Substitutions in a minibinder against UPF0213 protein HQ_3675A

The target is UPF0213 protein HQ_3675A from Haloquadratum walsbyi, with this sequence: MNDYHYVYIVECSDESLYTGYTTDVERRVREHNAGEGAKYTRGRTPVQLVHFECFDTRSAALSREHEIKSYTREKKQQLAEEGTDINQP

Its site is a surface of strands bordered by helices and loops. The starting design is an 84-residue minibinder: GIRIRINVHPFSRGKKWIAIIHIFDEKGNEYFVKIKGASKRTLRKVLRRARRLMRQGKSAEEIAEALEALVEKLLAKEAAEEAQ

Predicted complex (target, then binder):
């Protein structure tokens, strides 16, 4: 899905939550798990994708990334739990 | 054990959905199943199948392959219905 912009959250091996921006979520998560991702995650692999959001523009995605990075771990965890419950339309 | 996370996000004014399923096996191999432009009905079917395969004790690879096949079939069916 190369026409879109994504903000994502991964849960690291130490249970910390890392927020990032990408245009390709699978590629970026694989980069993290290959030790080629962010400095923060290199010592905390494997990481698991626990949340993502899709945007039509880079600026909207980056604004959202900034907002999420300011959240407490508890708030990020709530966001991740909301994104996985597809049985509640 | 196997770890599966299903991540979904609406787009197209909530009429379609994007999903990314991230699967780890016990050896640390990872698998992704990506869904673009699915109806909510299709996502529910994929989720139900994933839960069933987990209960049956299927491997992460078997689950990923089965879900990819199901997604391909259901998206093709939706595309055919929309073209009518």
């Amino acid at each position: 899905m190369n026409d879109y912009h994504y903000v994502y959250i991964v849960e690291c091996s130490d249970e910390s939550l890392y927020t990032g921006y990408t245009t390709d979520v699978e590629r970026r998560v694989r980069e993290h798990n290959a030790g080629e991702g962010a400095k923060y995650t290199r010592g905390r692999t494997p990481v698991q994708l626990v949340h993502f959001e899709c945007f039509d523009t880079r600026s909207a995605a980056l604004s959202r990334e900034h907002e999420i990075k300011s959240y407490t771990r508890e708030k990020k965890q709530q966001l991740a739990e909301e994104g996985t419950d597809i049985n509640q339309p | 054990g196997i770890r599966i996370r299903i991540n979904v996000h609406p787009f197209s004014r909530g009429k379609k959905w994007i999903a990314i399923i991230h699967i780890f096996d016990e050896k640390g191999n990872e698998y992704f199943v990506k869904i673009k432009g699915a109806s909510k009905r299709t996502l529910r079917k994929v989720l139900r199948r994933a839960r069933r395969l987990m209960r049956q004790g299927k491997s992460a690879e078997e689950i990923a392959e089965a879900l990819e096949a199901l997604v391909e079939k259901l998206l093709a069916k939706e595309a055919a219905e929309e073209a009518q």

In the starting model, the binder's strands lie across target residues Q48 to C54 and reach the helix carrying E26 and R30, while a binder helix meets target I86. All structures, and all judgments of whether a change strengthens, weakens or maintains binding, are computed rather than measured.

In trial 1, F24→S in the binder's second strand is predicted to strongly disfavor binding relative to the starting design. F24 rests against target P46 and Q48, whereas the serine variant cannot be placed reliably on the target. Serine may offer too little nonpolar surface, though there are no dependable contacts to confirm this. The starting design remains the current lead.

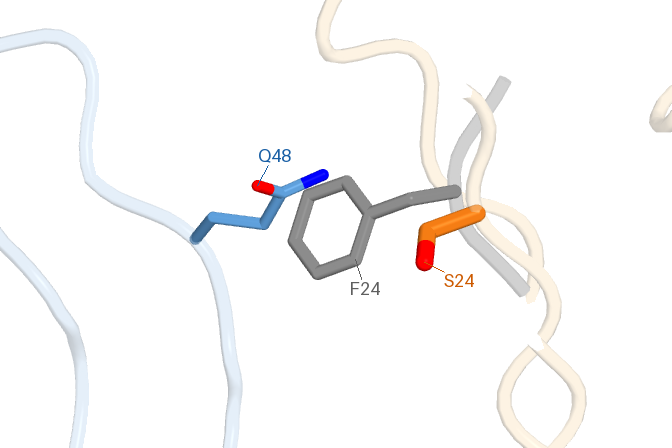
F24→S near target Q48, with the old binder overlaid on the new pose, the old side chain gray, the new one orange and the target residue blue. Here and below, any dashes link polar atoms that lie close in one sampled model; the description keeps to bonds found in a majority of the models.

In trial 2, K34→N in the third strand is highly favorable for predicted binding and gives a new lead. The lysine's salt bridge and packing with target E26 give way to a hydrogen bond with the same residue. That exchange alone does not explain so large a gain.

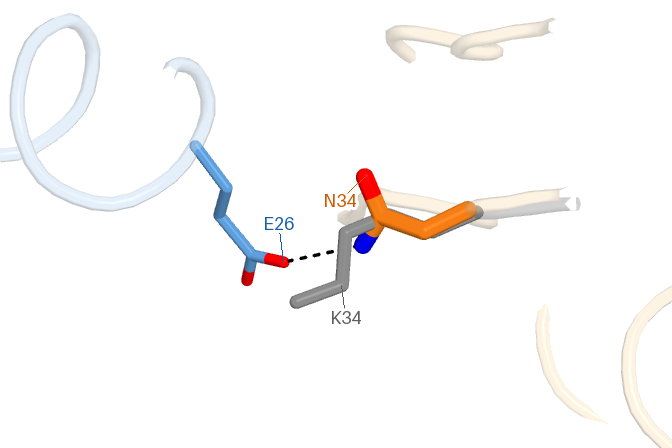
K34→N beside target E26.

Trial 3, V8→I in the first strand, is a predicted regression from the current lead. Both side chains only graze target F52. Binder I2 gains contacts with target Q88, but binder N7 and H9 lose hydrogen bonds to the target backbone at L49 and C54. The extra bulk may disturb how the strand sits, and valine stays.

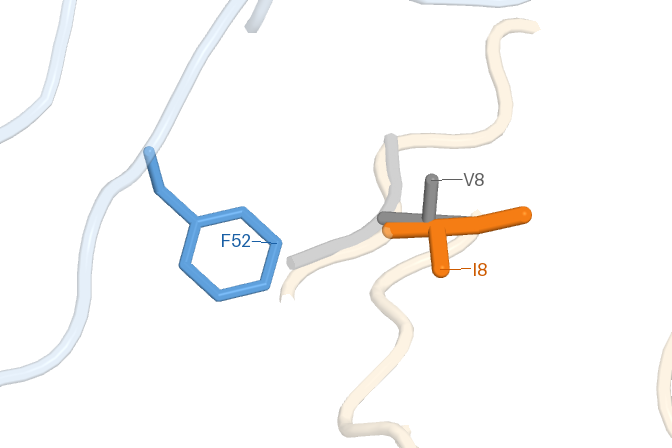
V8→I beside target F52.

For trial 4, L47→E in the binder's first helix, computed binding improves on the current lead. Leucine lies against target I86, while glutamate only brushes T84 and I86, and binder N7 loses its hydrogen bond to the backbone of target H51. The contacts do not account for the improvement. E47 is carried forward alongside N34.

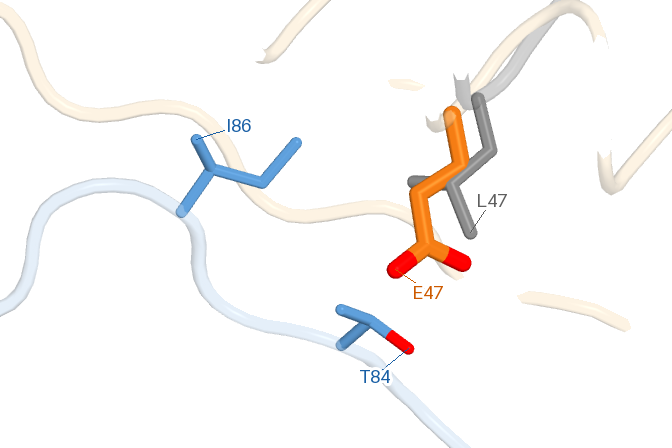
L47→E with target T84 and I86.

The N34→K variant of trial 5 is expected to bind about as well as the current lead. Restoring lysine turns the hydrogen bond with target E26 back into a salt bridge, and binder R3 gains one with target E11. The large difference in trial 2 does not reappear with binder E47 present, so asparagine's advantage may depend on the rest of the design. N34 is retained.

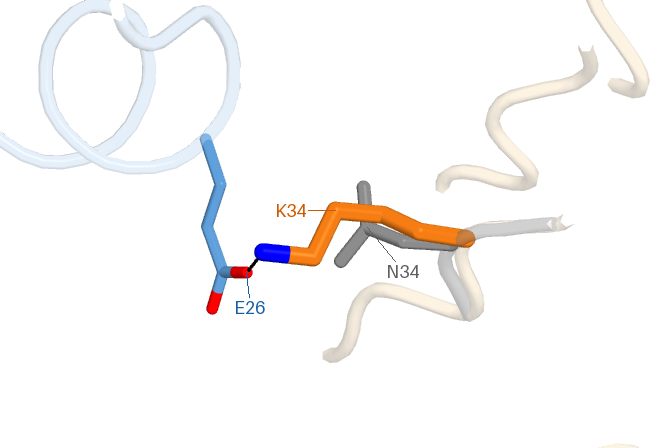
N34→K beside target E26.

In trial 6, R5→H in the first strand is predicted to make the binder less potent than the current lead. Arginine forms a salt bridge with target D85 and hydrogen bonds to the backbone at V50 and A80. Histidine keeps the packing and the V50 bond, but loses A80 and offers D85 a hydrogen bond in place of the salt bridge. Arginine's reach and charge probably suit this spot better, and it stays.

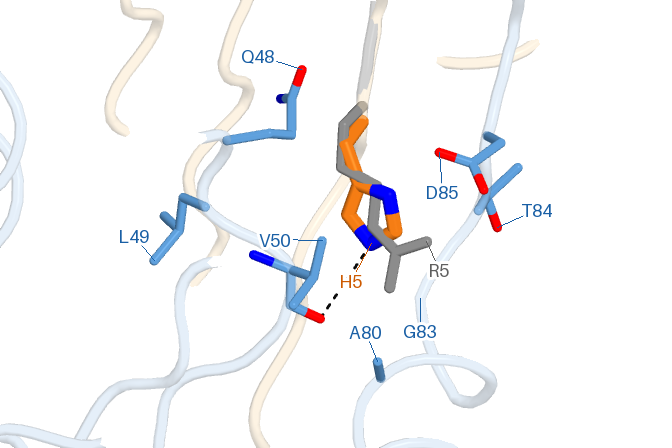
R5→H among target Q48, V50, A80, G83 and D85.

In trial 7, I2→H near the start of the first strand has a roughly neutral influence on predicted binding. Isoleucine scarcely reaches target N87, while histidine pairs its backbone with that of target Q88. Such a bond needs no particular side chain, and it brings no clear advantage here. The current lead keeps I2.

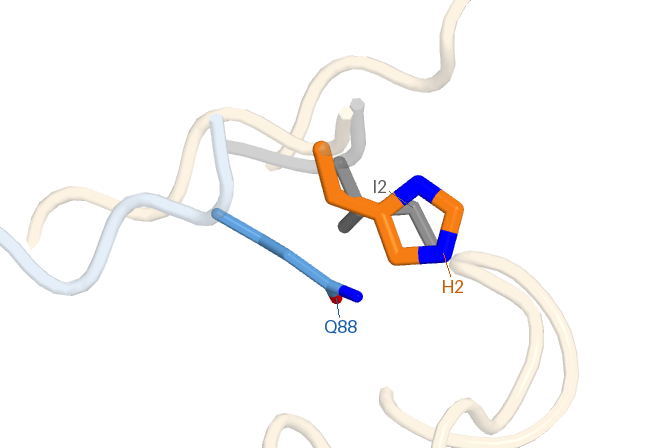
I2→H beside target Q88.

In trial 8, N7→M in the first strand is unfavorable for modelled binding. Methionine still lies against target L49, V50 and F52, but cannot supply asparagine's hydrogen bond to the L49 backbone. Some packing by binder I4, R5 and F24 also disappears. This otherwise nonpolar patch seems to need a polar partner for its backbone, and N7 stays.

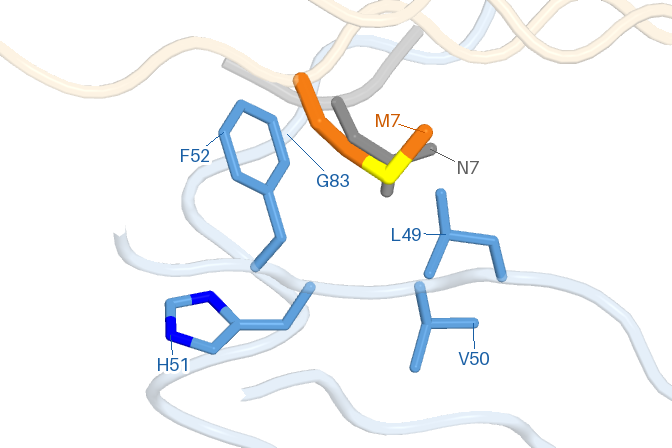
N7→M among target L49, V50, H51, F52 and G83.

Trial 9, M54→N in the first helix, brings essentially no predicted change from the current lead. Methionine contacts target I86 and N87, while the shorter asparagine keeps only I86. The packing against N87 therefore appears dispensable, but the substitution is not adopted.

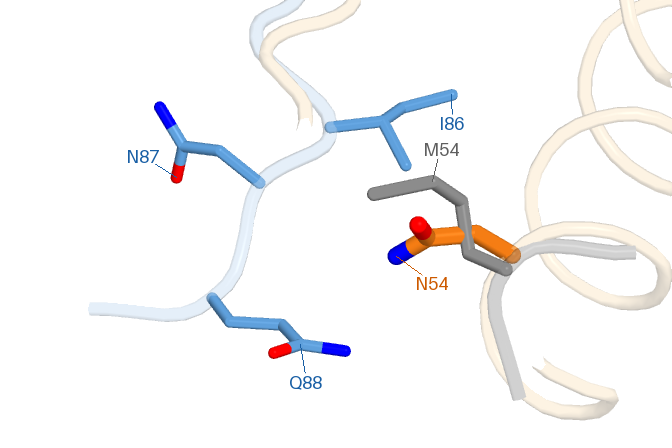
M54→N with target I86, N87 and Q88.

For trial 10, I18→Y in the second strand, computed binding weakens slightly relative to the current lead. Tyrosine preserves isoleucine's contacts with target F52 and C54 and also reaches Y6. The ring may fit less comfortably, although the contacts show no clear cause. I18 is kept.

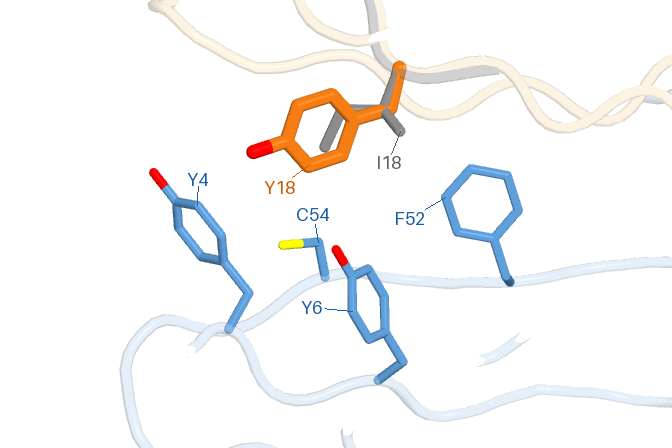
I18→Y among target Y4, Y6, F52 and C54.

The S12→P variant of trial 11 is expected to bind slightly more tightly than the current lead. Serine, in the loop after the first strand, has no lasting contact with the target, whereas proline nestles against target Y4, C54, F55 and D56. Neighboring binder R13 also gains a salt bridge with target D56. Proline plausibly stiffens the loop while adding nonpolar surface, and it is carried forward.

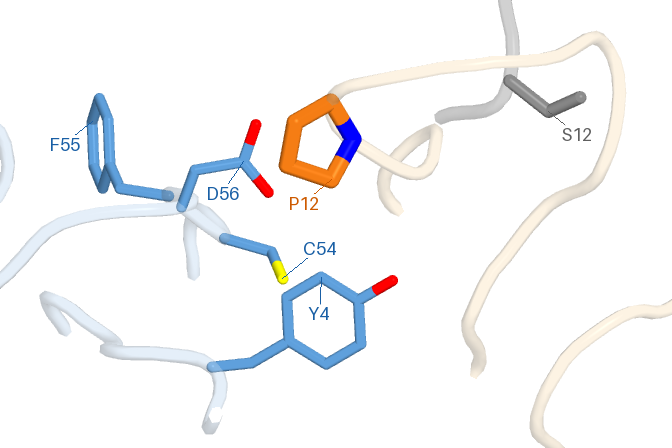
S12→P with target Y4, C54, F55 and D56, the old binder overlaid on the new pose.

In trial 12, F24→M is predicted to render the binder slightly more potent than the current lead. Phenylalanine here covers target P46, V47 and Q48, while methionine keeps only Q48. Elsewhere, binder R3 gains a salt bridge with target D85, and the backbone of binder H22 bonds to target Q48. Together with the serine result, this suggests that the position needs nonpolar bulk but not necessarily a ring. M24 joins the lead.

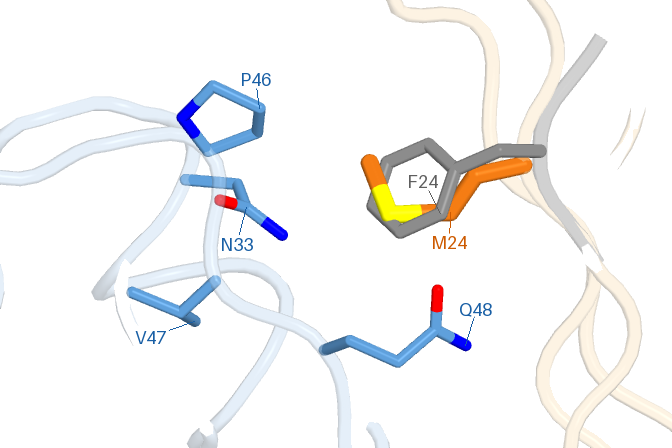
F24→M among target N33, P46, V47 and Q48.

In trial 13, H22→Q in the second strand has little influence on predicted binding. Histidine both packs and hydrogen bonds with target Q48 and L49. Glutamine gives up the packing and the Q48 bonds, but bonds to the target backbone at V47 and L49. Either polar side chain seems able to serve this stretch of backbone, and H22 remains.

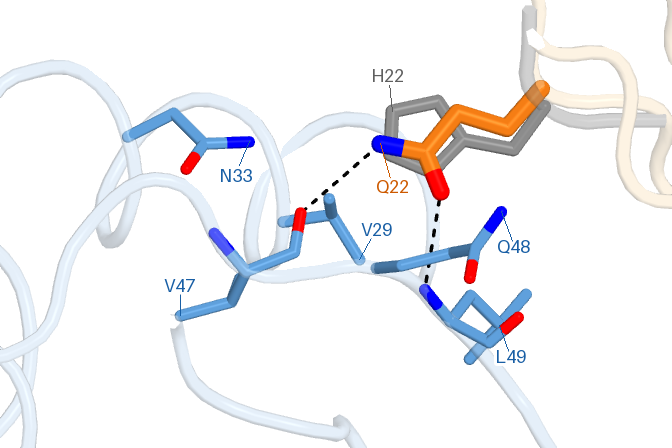
H22→Q among target V29, N33, V47, Q48 and L49.

In trial 14, P10→F at the end of the first strand is unfavorable for computed binding. Proline lightly touches target C54, while phenylalanine finds no stable partner and the binder shifts on the target. The backbone pairing with target Q88 passes from binder I2 to I4, and the salt bridge with target E11 passes from binder R3 to R5. Proline may matter mainly for the shape it gives the chain, and it stays.

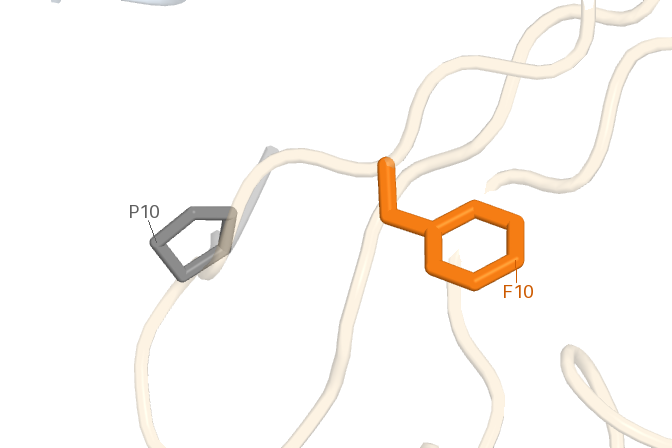
P10→F, with the old binder overlaid on the new pose and no target residue near enough to draw.

Trial 15, M54→S, leaves predicted binding about level with the current lead. Methionine's packing against target I86, N87 and Q88 gives way to a hydrogen bond from the serine's backbone to Q88. Binder I2 and I4 pick up packing against target Q88 and I86, which may compensate. M54 is retained.

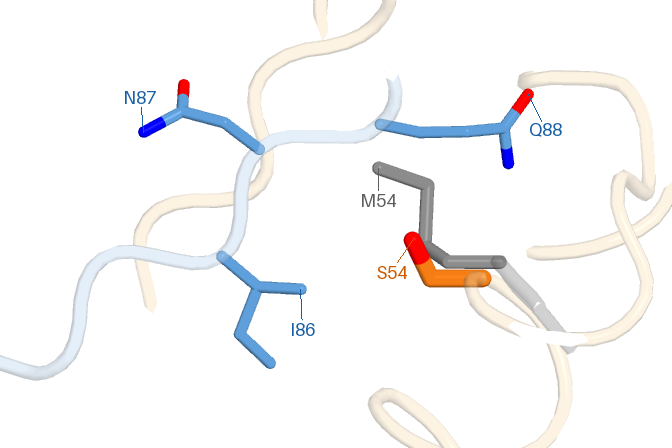
M54→S with target I86, N87 and Q88.

The best design overall is that of trial 12, combining S12→P, F24→M, K34→N and L47→E. It is predicted to bind far better than the starting design, with a confidently modelled interface. Its sequence is: GIRIRINVHPFPRGKKWIAIIHIMDEKGNEYFVNIKGASKRTLRKVERRARRLMRQGKSAEEIAEALEALVEKLLAKEAAEEAQ

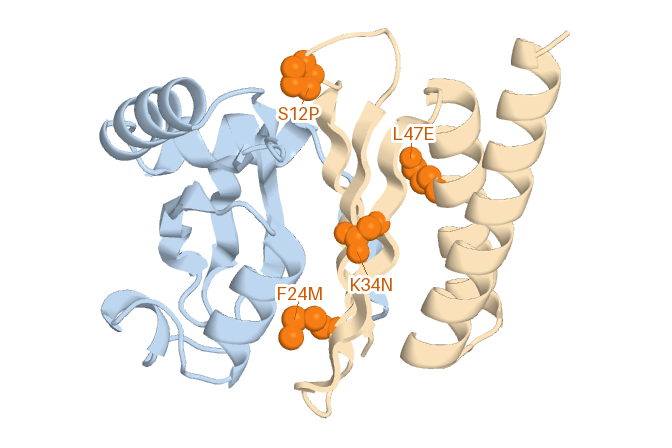
The final complex, with the target pale blue, the binder pale orange and side chains that differ from the start as orange spheres.

The predictions favor a binder whose first strand pairs its backbone with target T84, I86 and Q88 while its side chains cover Q48 to C54. On that strand they prefer a long, positive side chain at position 5, reaching target D85 and A80, and a small hydrogen-bonding one at position 7 for the target backbone around L49. Binder I18 and I20 provide nonpolar cover for target F52, and binder F32 lies along the target helix, though I20 and F32 are untested. Binder position 22 accepts histidine or glutamine, and position 24 does best with a sizeable nonpolar residue against target Q48.

Around this core, the models favor proline at binder position 12 and glutamate at 47. Asparagine at 34, facing target E26, matches or beats lysine depending on the background, while positions 2 and 54 tolerate the polar replacements tried. The predictions argue most strongly against serine at 24, plainly against histidine at 5, methionine at 7, isoleucine at 8 and phenylalanine at 10, and mildly against tyrosine at 18.